A minibinder against PilM

The target was the type IV pilus assembly protein PilM from Amnibacterium.

Target sequence: MPNTIVGLDFGHGVIRAAEVSADGKRQPVLHRYHEVQVPLDAIKEGVVTDLDAVVSALTWLWKVGGFGTKKVVAGIGSQQVLIRELILPRMPLSHIRETLPFRVQDLLPLPAEQAVLDFYGIEEVEHEGEAHIRGLLVAATRESVLANTRAIEAAGLKVVDVDLIPFAIVRSHVEQEQSGVNVYLHVGAVSTSVIVADQGVPQFIRMLPTGGADLTAALAERLEIRADRADELKRRHGLIGDADDPESTATATISVDTAKDLVQAVRTTAAFWQNNHPESRVDGVVLSGGGSMLRGLTEAIASATGLPVVISRPAGRFTVGGHVDEASFLAAGAAPAVALGLTIRSAA

Starting binder: MYKRKGPLTRRDIETLEEILNDPGVAKHNAVFRRAFELFMEAYEAGDDERAERIFDRMLDHFQYQNGYSPEQMRRLLRRALRRAA

This is the structural model for those sequences.
Amino acid sequence: MPNTIVGLDFGHGVIRAAEVSADGKRQPVLHRYHEVQVPLDAIKEGVVTDLDAVVSALTWLWKVGGFGTKKVVAGIGSQQVLIRELILPRMPLSHIRETLPFRVQDLLPLPAEQAVLDFYGIEEVEHEGEAHIRGLLVAATRESVLANTRAIEAAGLKVVDVDLIPFAIVRSHVEQEQSGVNVYLHVGAVSTSVIVADQGVPQFIRMLPTGGADLTAALAERLEIRADRADELKRRHGLIGDADDPESTATATISVDTAKDLVQAVRTTAAFWQNNHPESRVDGVVLSGGGSMLRGLTEAIASATGLPVVISRPAGRFTVGGHVDEASFLAAGAAPAVALGLTIRSAA
Amino acid sequence: MYKRKGPLTRRDIETLEEILNDPGVAKHNAVFRRAFELFMEAYEAGDDERAERIFDRMLDHFQYQNGYSPEQMRRLLRRALRRAA
């Protein structure tokens, strides 16, 4: 059996798992991909809140998925982290990570011992005549990380690493499309990550509390219909109205209004980058996540920003193995991006 | 960067609560929620220096994480102060 690892994504009402092997010489191989539904209140903002429901779902997922390993990479998501640029003296990243609590305790709004800390190096810089590393400090509460790792371990699985979801999102994109400066927009069910990456290296990460489920809720409320009907209308129409269909027009109007925060976030993030990097420009926008399939969203972002917009194609990064139901995997589109990206190790 | 002037006031606490209820990142972010709990513990215990440090760090990280310019941050805080009044 090849040495494999599973990337595990705790989504809104769903758990996604992708089993991947890599030998460092060839394109990674996707061996298995499966999803399982969970009660909507079992995972809130990426954090397990119903341990028994999640443990049962993970047990079932491994049973039906036939995964060949119990080794898991878990993600830390948009609602679990504080991210800050930091410049440290140049040293091996392992040494930085070992001493990080002492180096940053005066920067954090909580005691370092209540946090899980990491540092992602971006570039070497000169500061006061000496070599330094500019990078991103990442802080999560220990409690929220432990909630997820306890659930995974209670299901008989082993957490071998915990990685930042925005970085995994960028890594899931095909390497050819990582060139230049891009805004990555990952639209989940209840949150959206906005990531500026330069040559595939994340530079700035912003998180929004808006996702595809918020649109469904807005449709249900404003049209006074059940959530399942609202979700159907959302998927059918998105932002695209049919002038001859009043229901389509109403859906599109509400969808445009509700999605405007997503569109504005891309605009403001691109402007932020341009203001801080006058010799550089944002070259494009990359969409991912289940919400990226909303009809008309790519066009709305392109119109508002003047930037080319593409939807992530995570399958292009991987050789698809024979155990993958290819039709189901392709139908998932950009939604597997996080689970897949968690299997790709950072070179830093 | 935005900086608080003087000792914490009731308006500063109301401003922080308004920022935490902003539909941006802070309302639903586990780190900010934990930091706010620690801030309230320090404030209610009369540990003004600790409360002030936590407050200042929360505002600094809030500004950074949202990519707000100093002008955008000032506009947000003026809006929050009007609501608190």

All structures and effects on binding described here were computed, and none has been tested by experiment.

1. The first variant was A30->P/A35->Y, both in binder helix 2. A30 made a backbone hydrogen bond with target Q79, and A35 lay against target P109. The pair scored far below the starting design and was dropped. No reliable pose emerged. Proline lacks a backbone NH and tyrosine needs much more room than alanine, but neither change could be blamed individually.

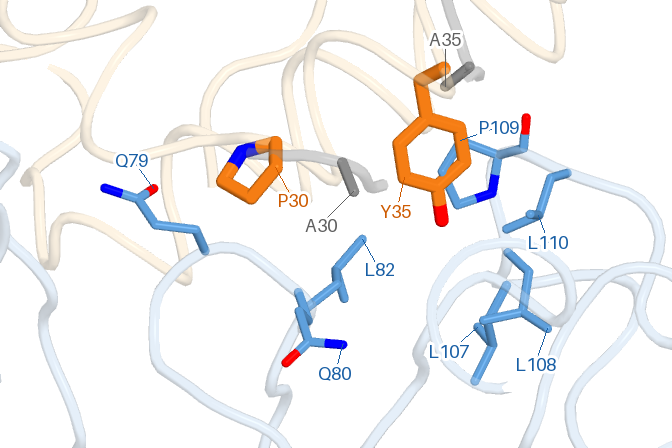
A30->P/A35->Y laid onto the starting pose near target Q79 and P109, with old side chains gray, new ones orange and target residues blue. Dashes in these pictures mark polar contacts in a single prediction; a bond that most other predictions lack is treated as absent in the text.

2. Next came N29->S/A30->V/I54->E/Y64->R. N29, in a binder loop, hydrogen-bonded to the backbone of target V81, and A30 to that of Q79. In helix 3, I54 grazed target P109, while Y64 covered target strand residues I83, R84 and E85. This was a poorer predicted binder and was not kept. S29 bonded to target E45 instead, V30 added packing around Q79, and E54 found no steady partner. R64 sat close to target R84, so charge repulsion and lost aromatic packing may have contributed.

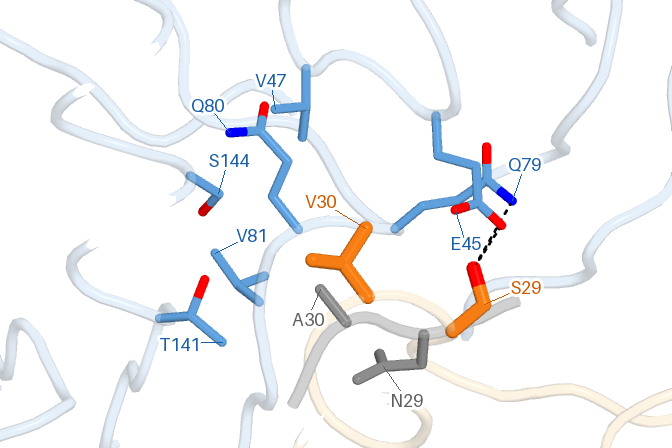
N29->S/A30->V beside target E45, Q79, Q80 and V81.

3. In R57->F/G67->P, the helix 3 arginine had lain along target loop residues D106 to P109, hydrogen-bonding to the backbone of D106 and L108. G67, in a binder loop, only brushed target F204 and F272. The changes were predicted to impair binding severely and were discarded. The pose was uncertain, but phenylalanine cannot supply those hydrogen bonds, and proline may have strained the loop.

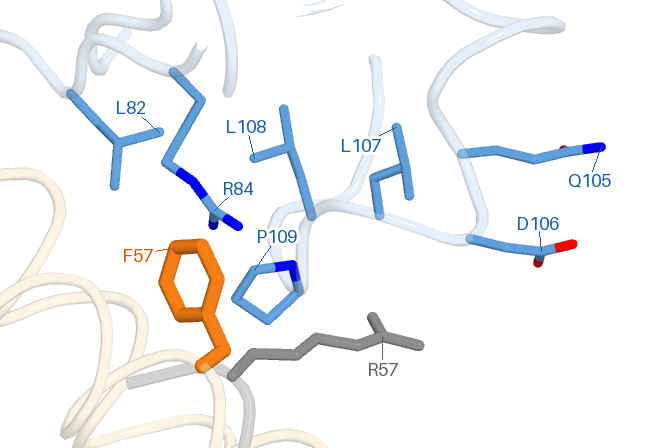
R57->F beside target D106, L107, L108 and P109.

4. M58->Y/Q65->Y altered helix 3, where M58 lightly touched target P109 and Q65 hydrogen-bonded to the backbone of target V81. The starting design stayed well ahead, as this variant scored far below it. Without a trustworthy pose, crowding by the rings or loss of the glutamine's bond could only be suspected.

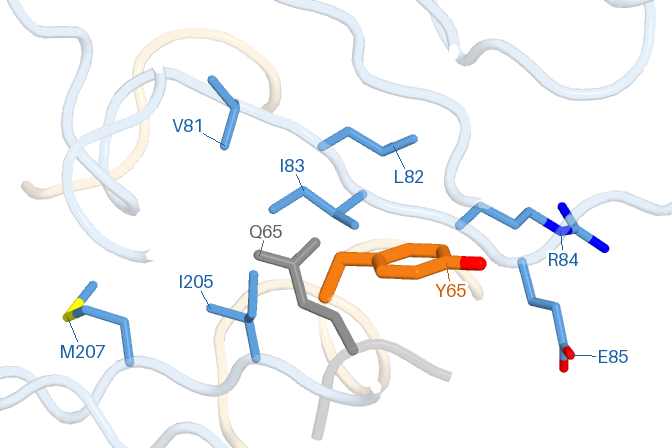
Q65->Y near target V81, L82 and I83.

5. G24->K/H61->I replaced a loop glycine that skimmed target P209 and a helix 3 histidine that packed on target L82 and R84 and bonded to the L107 backbone. Predicted binding was essentially unchanged, and neither change was retained. K24 remained peripheral, while I61 packed on target L82 and P109. New nonpolar contact may have offset the histidine's lost hydrogen bond.

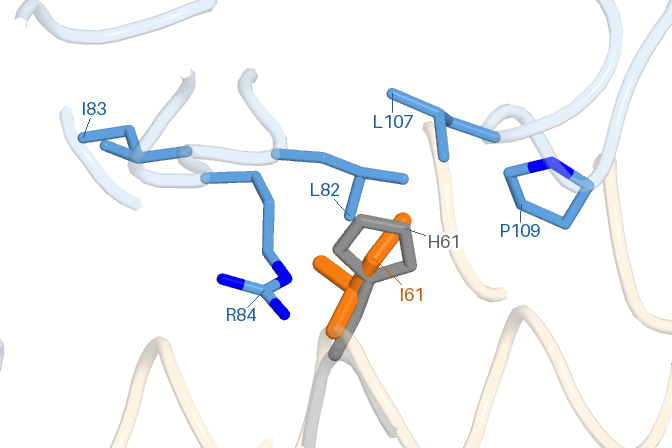
H61->I among target L82, R84, L107 and P109.

6. A30->P/H61->F revisited the alanine bonded to target Q79 and the histidine beside target L82 and R84. It scored above the starting design and became the best design so far. P30 gave up the backbone bond but packed on target Q80 and S144, and binder N29 now bonded to the Q79 backbone. F61 reached target L82, I83, R84, L108 and P109. The ring probably filled the largely nonpolar space between strand and loop well, although the two changes shared the credit. Proline was evidently tolerable here, which made A35->Y the likelier problem in variant 1.

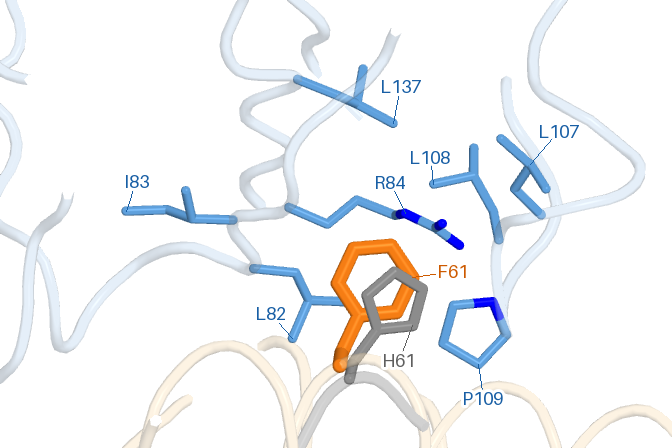
H61->F between target L82 to R84 and L107 to P109.

7. The next variant was G24->D/P30->N/F32->N/R57->K. G24 had grazed target M207 and P209, P30 packed on target Q80 and S144, F32 rested on target L82, and R57 held the D106 to P109 loop. It was a much poorer predicted binder and was set aside. D24 made little contact, N30 restored the backbone bond to target Q79, and N32 all but lost L82. K57 kept its bond to target D106 but not to L108. Less hydrophobic cover and a looser hold on the loop were plausible causes.

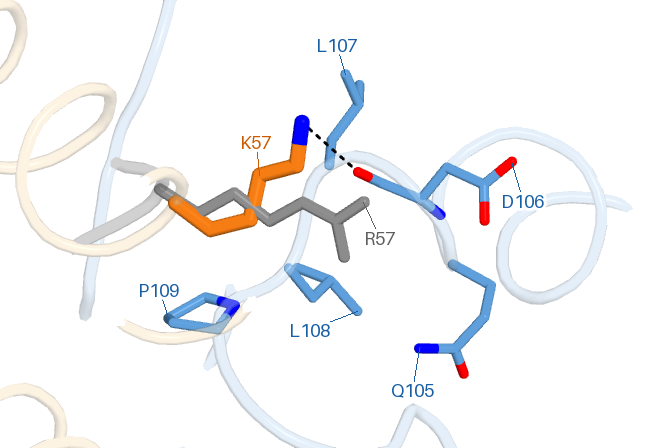
R57->K along target Q105 to P109.

8. L38->V/M58->V shortened side chains that packed on target L110 and P109, respectively. The variant scored level with the best design so far, which was retained. V38 touched target L110 and P111, and V58 still met P109, suggesting that smaller hydrophobic residues sufficed.

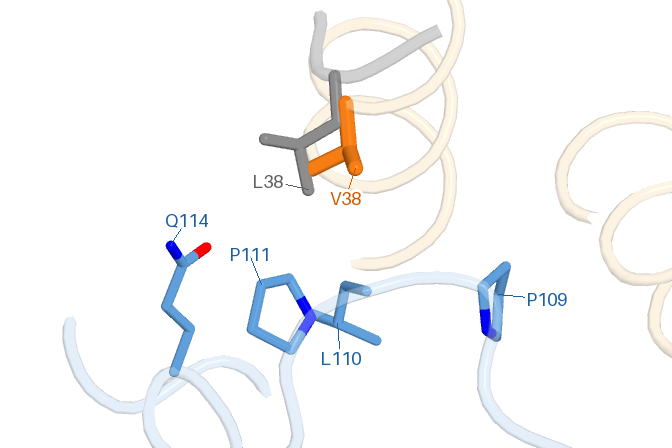
L38->V beside target L110 and P111.

9. L38->Y/M58->F put rings at the same two contacts with target L110 and P109. Predicted binding hardly moved, and the changes were not adopted. Y38 packed on target L110 and P111, while F58 only grazed P109. Binder R34 traded its hydrogen bond to target Q114 for a salt bridge with E143. Position 38 seemed to tolerate a range of sizes.

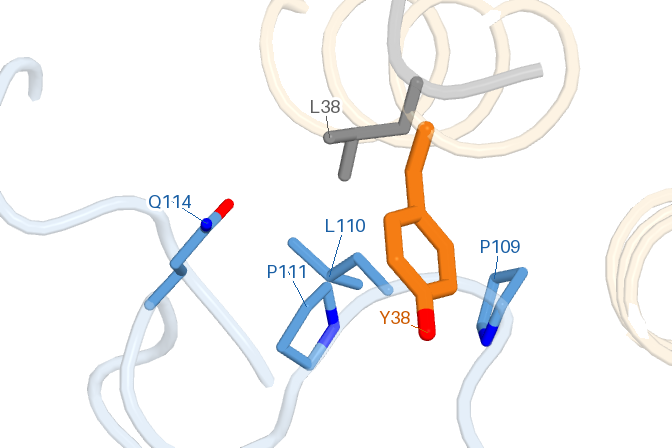
L38->Y beside target L110 and P111.

10. In K27->R/P30->A/F32->Y/L38->D, the loop lysine had no steady partner, P30 touched target Q80 and S144, F32 touched target L82, and L38 touched target L110. The combination scored far below the best design so far and was abandoned. R27 stayed free, A30 regained the bond to target Q79, and Y32 still packed on L82. D38 largely lost contact with target L110. A carboxylate suits that nonpolar surface poorly, making it a likely contributor, though removing P30 may also have mattered.

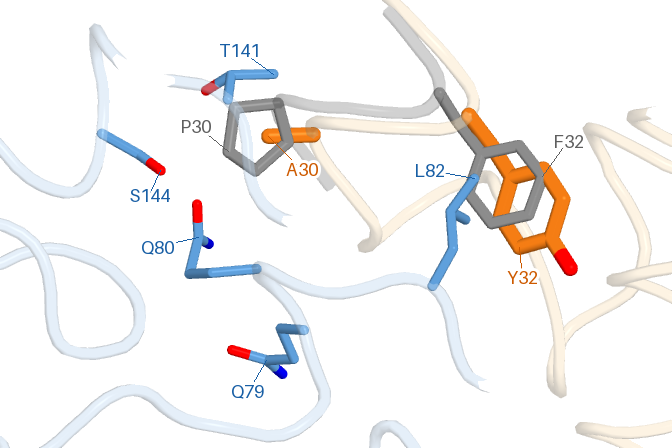
P30->A/F32->Y near target Q79, Q80, L82 and S144.

11. N29->T/I54->Y changed the asparagine bonded to the backbone of target Q79 and V81, and the isoleucine at the edge of target P109. The pair was predicted to impair binding and went no further. T29 packed on Q79 but made neither hydrogen bond. Y54 gained contact with target P109 and L110, while binder V31 lost L110. As with serine in variant 2, a short hydroxyl side chain apparently could not replace the amide.

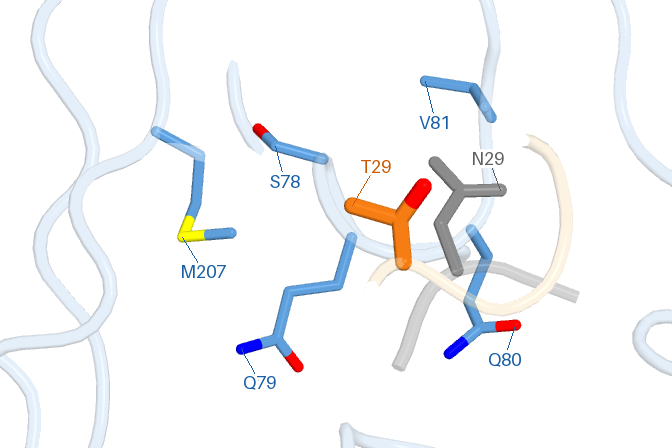
N29->T beside target Q79, Q80 and V81.

12. P30->A/F61->Q removed the proline on target Q80 and S144 and the ring between target L82 and P109. It scored below the best design so far, so both residues stayed. A30 again bonded to target Q79. Q61 kept L82 and hydrogen-bonded to target R84 and the I83 backbone, but no longer packed on L108 or P109. The added polar bonds seemingly did not repay the lost packing.

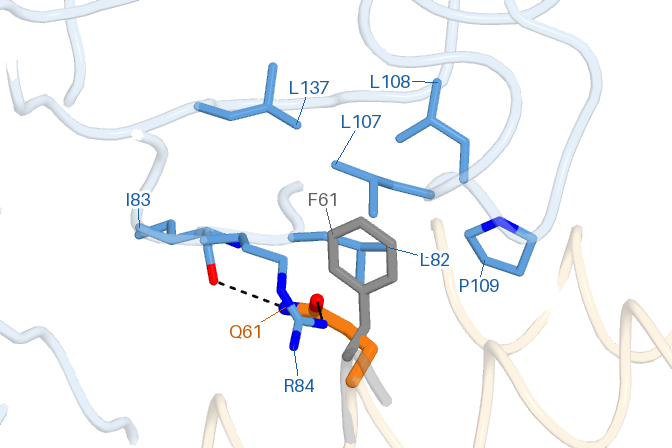
F61->Q among target L82, I83, R84, L108 and P109.

13. P23->S/V25->S/V31->I/F32->Y spanned a binder loop and helix 2. P23 and V25 had brushed target P209 and M207, V31 sat among target V81, L82, L110, A140 and T141, and F32 lay on L82. This better predicted binder became the best design so far. S23 had no steady contact, S25 packed on target M207, and Y32 kept L82. I31 held the valine's contacts and also reached target A139. Its extra carbon may have filled the pocket more fully, but that change was never isolated.

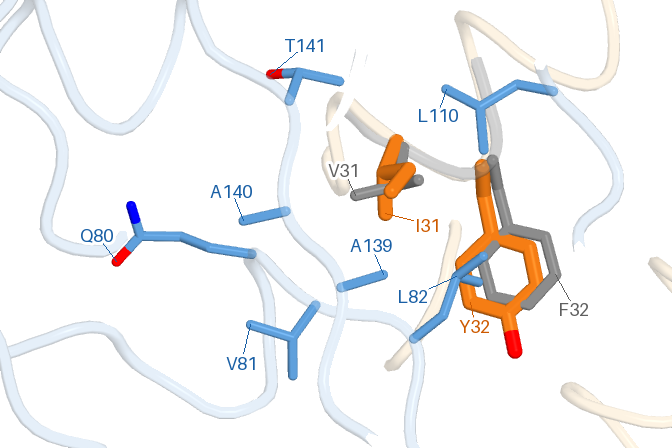
V31->I/F32->Y against target V81, L82, L110 and A139 to T141.

14. M58->I/L81->R paired the methionine on target P109 with a leucine in binder helix 4 that had no steady target contact. The changes were predicted to improve binding, and both were kept. I58 still packed on P109, and binder R81 likewise had no steady partner, so their contacts did not explain the gain.

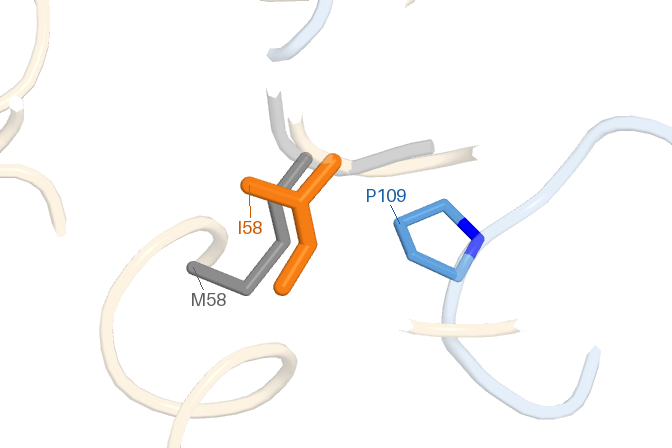
M58->I beside target P109.

Variant 14 was the best overall, carrying P23->S/V25->S/A30->P/V31->I/F32->Y/M58->I/H61->F/L81->R. It scored far above the starting design, with a confidently modeled interface.

Final binder: MYKRKGPLTRRDIETLEEILNDSGSAKHNPIYRRAFELFMEAYEAGDDERAERIFDRILDFFQYQNGYSPEQMRRLLRRARRRAA

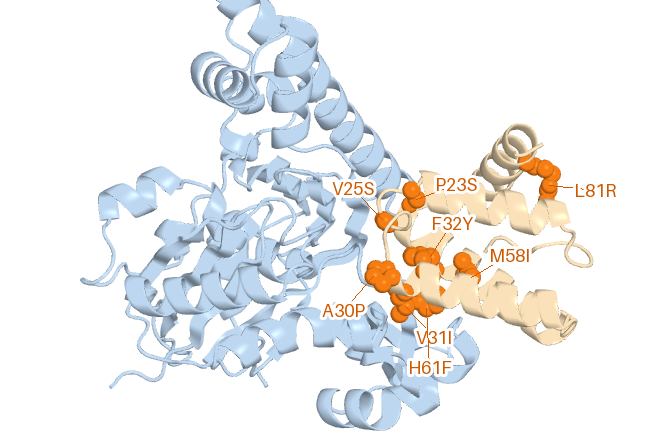
The final complex, with the target pale blue, the binder pale orange and side chains that differ from the start shown as orange spheres.

The predictions favored a hydrophobic center spanning the target's V81 to E85 strand and its L108 to L110 loop. On the binder, that meant phenylalanine at 61, isoleucine at 31 and aromatic residues at 32 and 64, with proline at 30. Small A35 and aliphatic I54 and I58 surrounded target P109, and position 38 accepted leucine, valine or tyrosine against target L110.

Around this center, the favored designs bonded to the target backbone: binder N29 to Q79 and V81, R57 to D106 and L108, and Q65 to V81 and I83. Binder D60 paired with target R84, and binder R34 with target Q114.

The predictions argued against replacing N29, R57 or Q65, adding bulk at 35, placing a positive charge at 64 beside target R84, or putting small polar or acidic residues at 32 and 38 or glutamine at 61. Every change came in combination, so these preferences for individual positions remain inferences.